Engineer: The target is an HTH crp-type domain-containing protein from Roseobacteraceae.

Target sequence: MAKTLKLTTEHKDVLRSSGWLSTRRPAFQDALLALGTLKTLEIGQVLYPRGKAPSHVHGLISGQIDVQILAPNNEELAFPSGQQSKWYSFSDVITHEPAAGLAIARQPSELLCISSREFLQFLNEDPSRYVDIIAHDNSLRRQIQDVIAELVTGDGVELVARRLTWMMETDRLDKSNSVVISQMDFALSTGVSVPTVQRAFRDMKRRGILETSYGKIVIKDLNALKAFTEMLGSD

Starting minibinder sequence: GMSLIARLVAIFSSLYMVFVVVIVVLRDARDNGKDPKEALRKLVKALAEENPKYKEAAKLIDQMSDDEFEEFARYMLS

Folding the sequences together gives this model.
């Protein structure tokens, strides 16, 4: 980008007011925030691609970034930023490993941006600063543990509905309202039992959300699917 | 009976990110003409303030001769 924008005091206050950074020493907060420049993204713009070592670290000030990872069956799973962390790429920059997921803006977004070179220099200038990054990594680990506990004990109908919504909203070459997949394969992709998938589909058929045929799911009313998914998530 | 080096490696190996950070700190010190023992001491003292298990690591570093520390650093960077 030809234009580098400074963070305002308001931007910095948003970043220090919640989440991981809010738990750090004021000296660390101030020093980290002083390195940042403002980056803006429109809907659909990529924050970082999958498969390359990140060139920057970022902190979300406003908007929404989804990180899409590949599951073992080559399907993409999206993790909205509000459920995981406002901060991106710390560990990948330190380990110099390729990003496991694609980060993409789902809303107009503003982010703090620091080059990987400047970030590593900042840490190495005072190695005690790594402790704050390790704390971030620990908080992500605990959040992942909480997600796993929810999935083990969570409602299978909700998981099915969220998976369908994700499939219909993800950037697909096929923009049809149909998904060609058997109920067995759908169950495998979500980790939900076949009977639970069948119950979820029966409920959504009764509500007019979808129809099923052998090996195929047709979404009859995408807005109704989204509303149902939101209703289940609010319970 | 474990050596000072083996005990220190064991402590740092208990958490992957800590292990990687130790390597990165030592590598940066080597590549930029910094004192690797002092750089690591700064990291470990800060870790020990957050988690008491790293107090032992701080003690081990202080007990090492310069030759022992150089051997430890070579092992970690190998």
């Amino acid at each position: 980008m030809a234009k580098t924008l400074k963070l305002t005091t308001e931007h910095k206050d948003v970043l220090r007011s919640s989440g991981w950074l809010s738990t750090r020493r004021p000296a660390f907060q101030d020093a980290l925030l002083a390195l940042g420049t403002l980056k803006t993204l429109e809907i659909g713009q990529v924050l970082y691609p999958r498969g390359k070592a990140p060139s920057h670290v970022h902190g979300l000030i406003s908007g929404q970034i989804d990180v899409q990872i590949l599951a073992p069956n080559n399907e993409e799973l999206a993790f909205p930023s509000g459920q995981q962390s406002k901060w991106y790429s710390f560990s990948d920059v330190i380990t110099h490993e390729p990003a496991a997921g694609l980060a993409i803006a789902r809303q107009p977004s503003e982010l703090l941006c620091i080059s990987s070179r400047e970030f590593l220099q900042f840490l190495n200038e005072d190695p005690s600063r790594y402790v704050d990054i390790i704390a971030h990594d620990n908080s992500l680990r605990r959040q992942i543990q909480d997600v796993i506990a929810e999935l083990v004990t969570g409602d299978g109908v909700e998981l099915v509905a969220r998976r369908l919504t994700w499939m219909m909203e993800t950037d697909r070459l096929d923009k049809s309202n149909s998904v060609v997949i058997s109920q067995m394969d759908f169950a495998l992709s979500t980790g939900v039992s076949v009977p639970t998938v069948q119950r979820a589909f029966r409920d959504m058929k009764r509500r007019g959300i979808l129809e099923t045929s052998y090996g195929k799911i047709v979404i009859k009313d995408l807005n109704a699917l989204k509303a149902f998914t939101e209703m289940l998530g609010s319970d | 009976g474990m050596s000072l080096i083996a005990r220190l490696v064991a402590i740092f190996s208990s958490l992957y990110m800590v292990f990687v950070v130790v390597i990165v700190v030592l590598r940066d010190a080597r590549d930029n003409g910094k004192d690797p023992k002092e750089a690591l001491r700064k990291l470990v003292k800060a870790l020990a303030e957050e988690n008491p298990k790293y107090k032992e690591a701080a003690k081990l570093i202080d007990q090492m001769s310069d030759d022992e520390f150089e051997e430890f650093a070579r092992y970690m960077l190998s």

Analyst: Every structure and binding outcome here is computed, and none is measured.

Engineer: What does M17K do to the starting binder?

Analyst: Predicted affinity falls sharply. Met17, in the binder's second helix, rests against the target's Ser91 and Asp137. Lysine forms a hydrogen bond to the serine and a salt bridge to the aspartate, but these probably fail to repay the cost of taking a charge out of water. The start remains the parent.

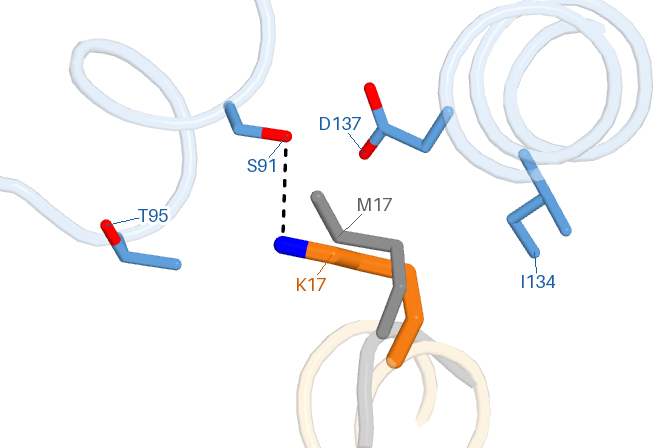
M17K near the target's Ser91, Thr95, Ile134 and Asp137, with the old side chain gray, the new one orange and target residues blue. In every panel, a dashed line is a polar contact in that particular model; the description keeps to bonds found in a majority of the models.

Engineer: What about M17N/V21M/E50S?

Analyst: The combination is expected to hurt badly, and no reliable binding arrangement emerges. Besides Met17, it replaces the binder's Val21, which meets the target's Tyr130 and Ile134, and Glu50, which lies against the target's Val131. The blame cannot be assigned to any one substitution.

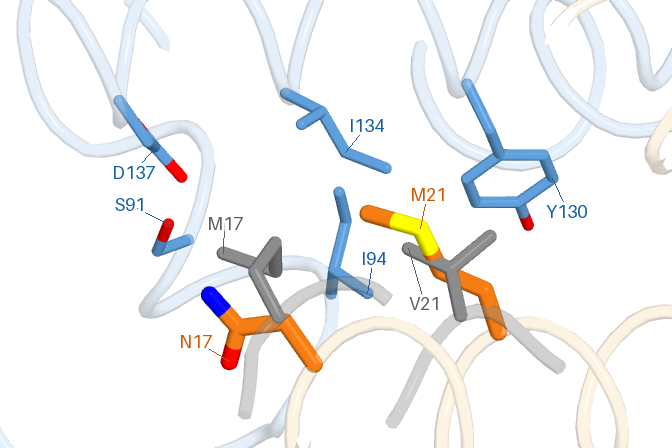
M17N and V21M beside the target's Ser91, Ile94, Tyr130, Ile134 and Asp137.

Engineer: And L47E?

Analyst: Predicted affinity falls steeply, leaving the binder's placement uncertain. Leu47, in its third helix, covers the target's Val131. Glutamate would put a charge against that hydrophobic side chain, a likely mismatch.

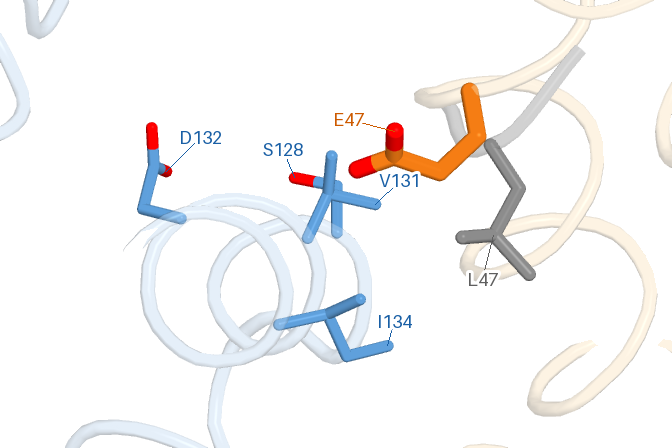
L47E overlaid on the parent's pose, with the target's Ser128, Val131, Asp132 and Ile134.

Engineer: How does L15I/D28T/A46L fare?

Analyst: It is expected to hurt greatly, with no dependable model of the complex. In the parent, Leu15 grazes the target's Ile134 and Asn138, Asp28 meets its Asn124, and Ala46 fits against its Ser128 and Val131. Leucine might crowd the alanine's space, though the other substitutions could equally be responsible.

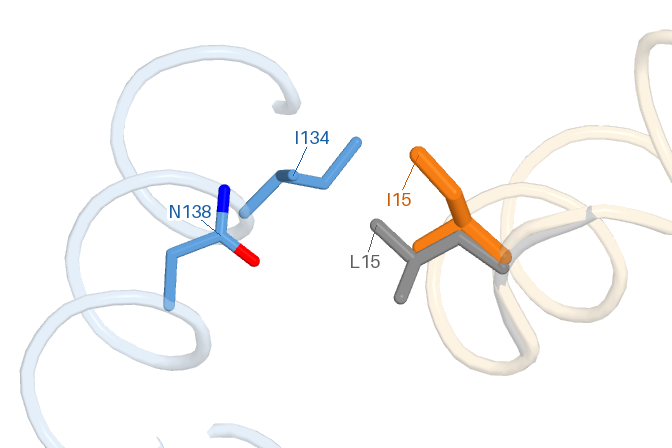
L15I overlaid on the parent's pose, near the target's Ile134 and Asn138.

Engineer: What happens with D28L?

Analyst: There is a large fall in predicted affinity, and the docking becomes unreliable. The binder's Asp28, in the second helix, sits against the target's Asn124. That polar neighbor may suit aspartate better than leucine, although the contact alone hardly explains so big an effect.

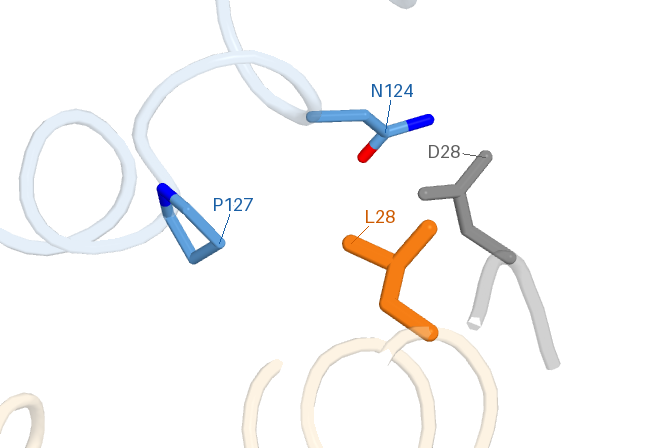
D28L with the target's Asn124 and Pro127.

Engineer: Suppose the binder carries Y16W/K34Y/A39G.

Analyst: Predicted affinity falls a long way, and no convincing complex forms. The parent's Tyr16 brushes the target's Thr95 and Glu97, its Lys34 hydrogen-bonds to the backbone of the target's Asn124, and its Ala39 just reaches the target's Pro127. Added bulk or a helix loosened by glycine could matter, but these effects cannot be separated.

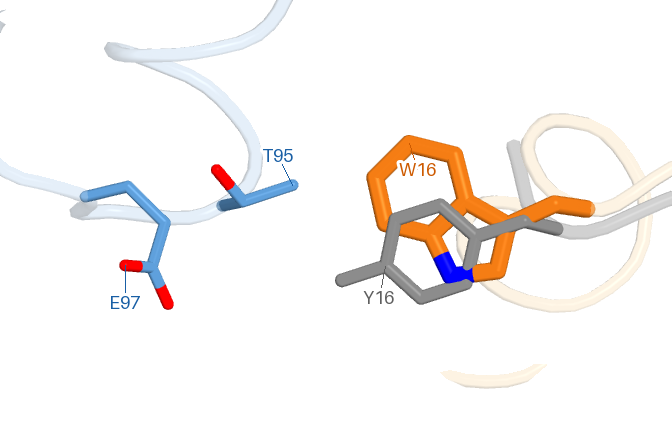
Y16W beside the target's Thr95 and Glu97.

Engineer: What about K34R alone?

Analyst: Predicted affinity is essentially unchanged. Arginine in this binder loop keeps the positive charge but only skims the target's Asn124, so lysine's hydrogen bond there seems dispensable. The parent keeps Lys34.

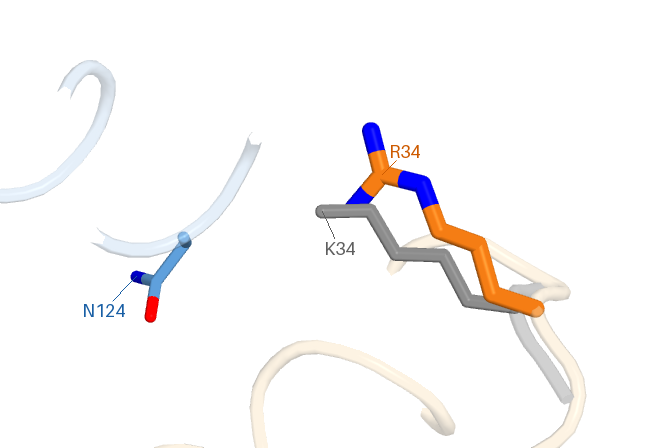
K34R next to the target's Asn124.

Engineer: And L15N?

Analyst: That is expected to help. Leu15, in the loop before the binder's second helix, makes only glancing contact with the target's Ile134 and Asn138. Asparagine hydrogen-bonds to Asn138, and pairing the amides plausibly makes better use of this spot. This variant becomes the parent.

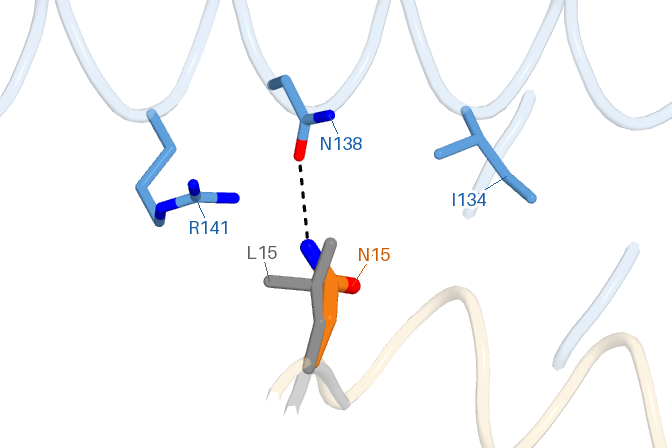
L15N with the target's Ile134, Asn138 and Arg141.

Engineer: On that parent, what does V18I/K34R/E50K do?

Analyst: Predicted affinity falls. The binder's Glu50 has a salt bridge to the target's Arg24 in this parent, though it also lies near the target's like-charged Asp132. Lysine still touches the target's Val131 but loses the bridge. The binder's Ile18 holds the target's Ile134 more loosely than valine does, its Arg34 shifts to the target's Glu125, and its Asn15 loses the hydrogen bond. Since K34R alone is neutral in the earlier parent, suspicion leans toward the other substitutions.

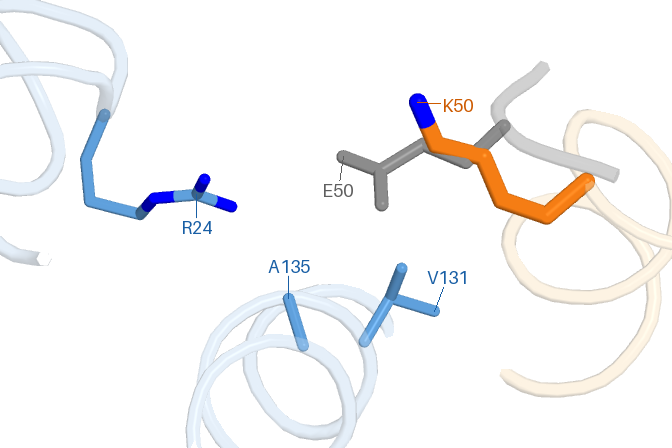
E50K with the target's Arg24, Val131 and Ala135.

Engineer: How about V18L/A39V/E50Q?

Analyst: It is expected to hurt. The binder's Leu18 keeps contact with the target's Ile134, and its Val39 settles against the target's Pro127. However, Gln50 gives up the salt bridge and most of the contact with the target's Val131, while the binder's Val25 and Ala46 slip off Pro127 and Val131, respectively. Those losses may outweigh the gain, with no single cause isolated.

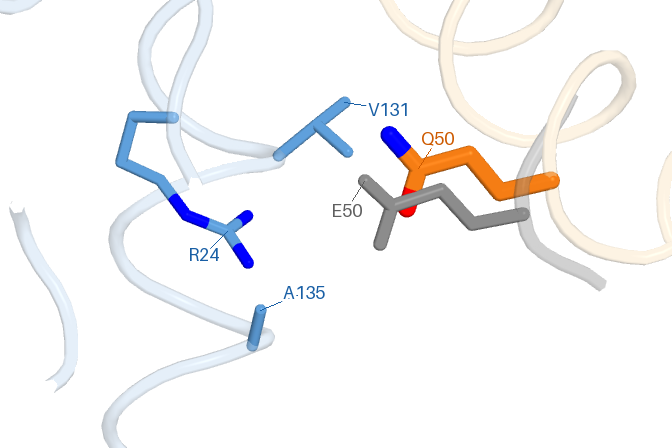
E50Q with the target's Arg24, Val131 and Ala135.

Engineer: What comes of K42E?

Analyst: Predicted affinity falls. Lys42, in the binder's third helix, lightly touches the target's Pro127 and Ser128. Glutamate brings a negative charge close to the target's Asp126, so repulsion is the likely reason.

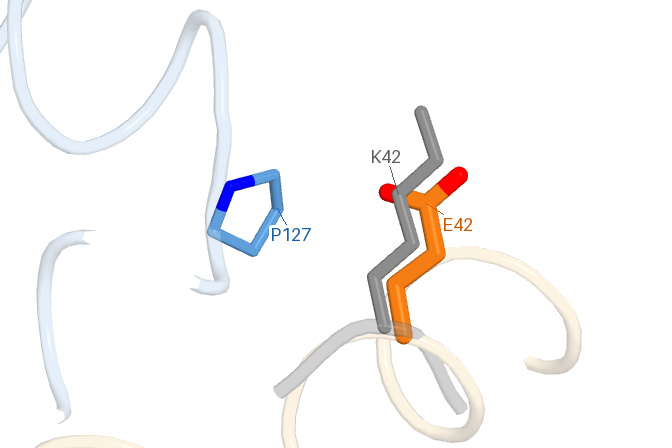
K42E near the target's Pro127.

Engineer: And N15M/L43Y/E50D?

Analyst: Together they are expected to hurt severely, and the binder finds no trustworthy position. Methionine removes the amide that bonds to the target's Asn138, and aspartate shortens the side chain reaching its Arg24. Tyrosine adds bulk where the binder's Leu43 skims the target's Pro127, Ser128, Tyr130 and Val131. Any of these could contribute.

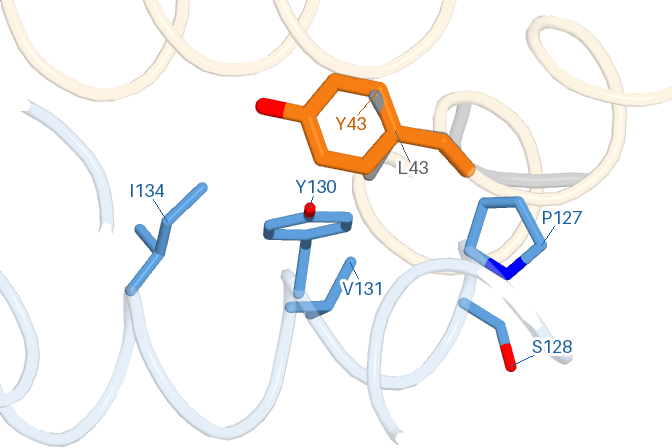
L43Y among the target's Pro127, Ser128, Tyr130, Val131 and Ile134.

Engineer: What does L47Y do?

Analyst: It is expected to hurt. Tyrosine retains leucine's contact with the target's Val131, reaches its Ile134 and hydrogen-bonds to its Asn138. Yet the binder's Ala46 loses Val131, suggesting that the ring disturbs the helix's seating. Taken with L47E, this points to a site that prefers a moderately sized hydrophobic residue.

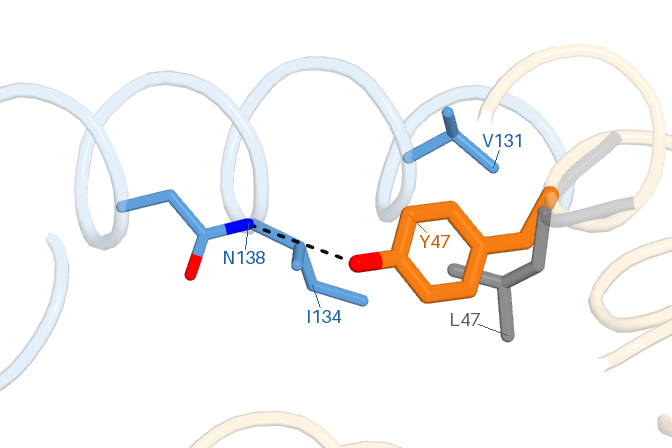
L47Y with the target's Val131, Ile134 and Asn138.

Engineer: How does K42T compare with the parent?

Analyst: Predicted affinity holds about level, so Lys42 stays. Threonine sits more snugly against the target's Pro127 and Ser128 without benefit. Given K42E, avoiding a negative charge here seems more important than keeping a positive one.

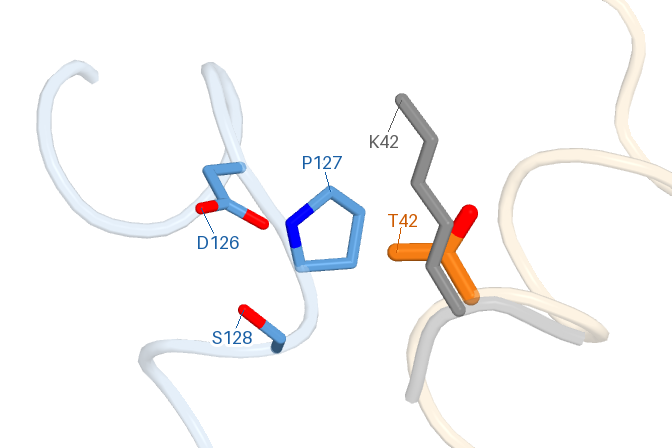
K42T beside the target's Asp126, Pro127 and Ser128.

Engineer: And Q63E?

Analyst: It is expected to make little difference, and is not carried forward. In the binder's fourth helix, neither glutamine nor glutamate makes lasting contact with the target.

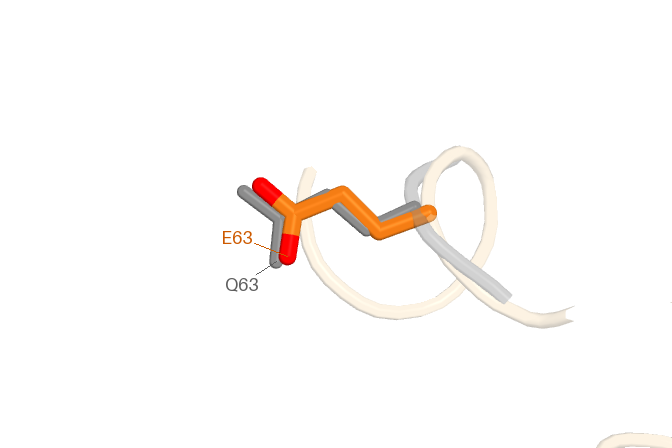
Q63E, with no target residue close enough to be drawn.

Engineer: What about V24I/K34N/K42N?

Analyst: Predicted affinity falls heavily. The binder's Val24 grazes the target's Ile94, Asn124 and Tyr130, and isoleucine presses more firmly on Tyr130. But neither new asparagine holds on to the target, and the binder's Val25 loses the target's Pro127 and Tyr130. The second helix may be shifting, though which substitution would drive that is unclear.

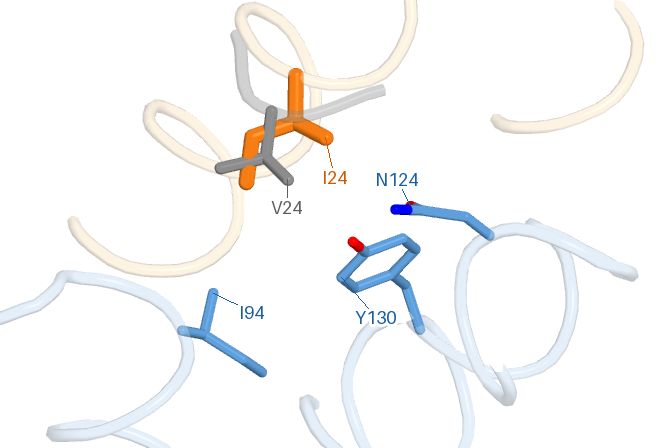
V24I with the target's Ile94, Asn124 and Tyr130.

Engineer: What is the effect of L43I?

Analyst: It is expected to hurt. Isoleucine trades leucine's light, broad contact for a firmer one with the target's Pro127. Along the same binder helix, Ala46 loses the target's Ser128 and Glu50 loses its Val131. Branching nearer the backbone may tilt that helix, offsetting contacts gained by the binder's Met17 and Val24.

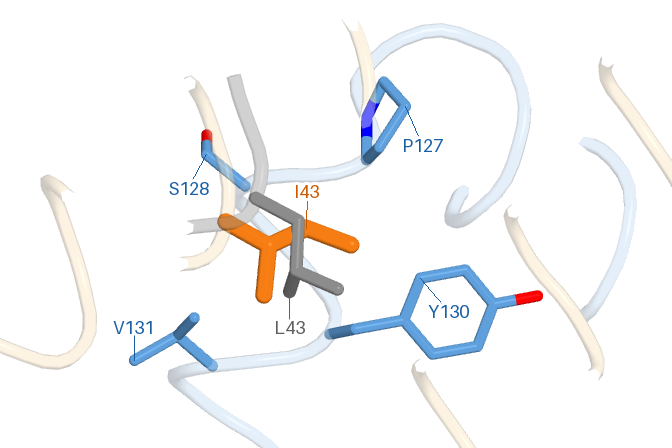
L43I among the target's Pro127, Ser128, Tyr130 and Val131.

Engineer: And M17L/V24N/A39Q?

Analyst: Predicted affinity rises, and this variant becomes the parent. The binder's Leu17 keeps methionine's contacts with the target's Ser91 and Asp137 and adds Ile94 and Ile134, consistent with a hydrophobic preference there. Its Asn24 hydrogen-bonds to the backbone of Ile94, and its Gln39 rests on the target's Pro127. The gain comes despite losing the binder's Asn15 hydrogen bond, its Glu50 salt bridge and its Val21 contact with Ile134. Credit belongs to the set as a whole.

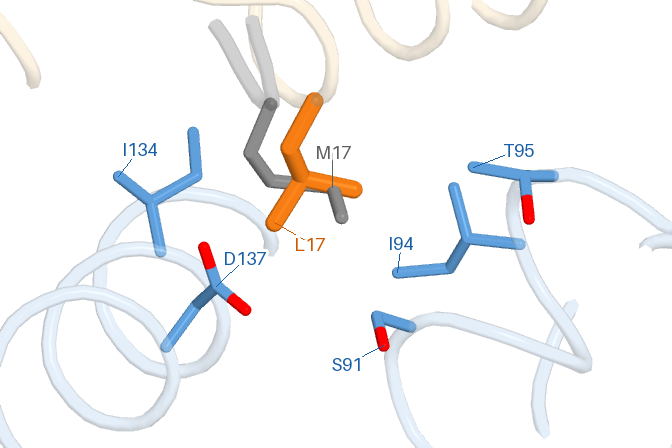
M17L with the target's Ser91, Ile94, Thr95, Ile134 and Asp137.

Engineer: Which design is best overall?

Analyst: The one carrying L15N/M17L/V24N/A39Q. Its predicted affinity is far above the start's, and its interface is confidently modelled.

Final sequence: GMSLIARLVAIFSSNYLVFVVVINVLRDARDNGKDPKEQLRKLVKALAEENPKYKEAAKLIDQMSDDEFEEFARYMLS

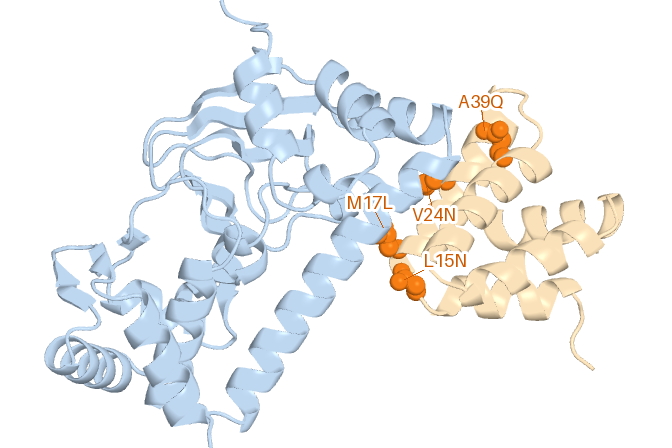
The final complex, with the target pale blue, the binder pale orange and side chains that differ from the start as orange spheres.

Engineer: So what does this target want from a binder?

Analyst: The predictions favor a closely fitted, largely hydrophobic face built from the binder's second and third helices. In the second, Leu17, Val18, Val20, Val21 and Val25 cover the target's Ile94, Thr95, Pro127, Tyr130 and Ile134. In the third, small Ala46 and medium-sized Leu47 join Glu50 against the target's Val131, and position 43 prefers leucine to isoleucine.

Polar binder residues are favored around that face: Tyr16 bonding to the target's Glu97, Asn24 to the Ile94 backbone, Asp28 and Lys34 by Asn124, and Gln39 by Pro127. Asparagine at 15 is expected to help on its own, although its hydrogen bond does not persist in the final model.

The predictions argue against lysine at binder position 17, glutamate at 42 or 47, leucine at 28 and tyrosine at 47. Every variant replacing Glu50 also falls in predicted affinity, though always alongside other substitutions. Extra hydrogen bonds or salt bridges seem worthwhile only when they leave the hydrophobic fit intact.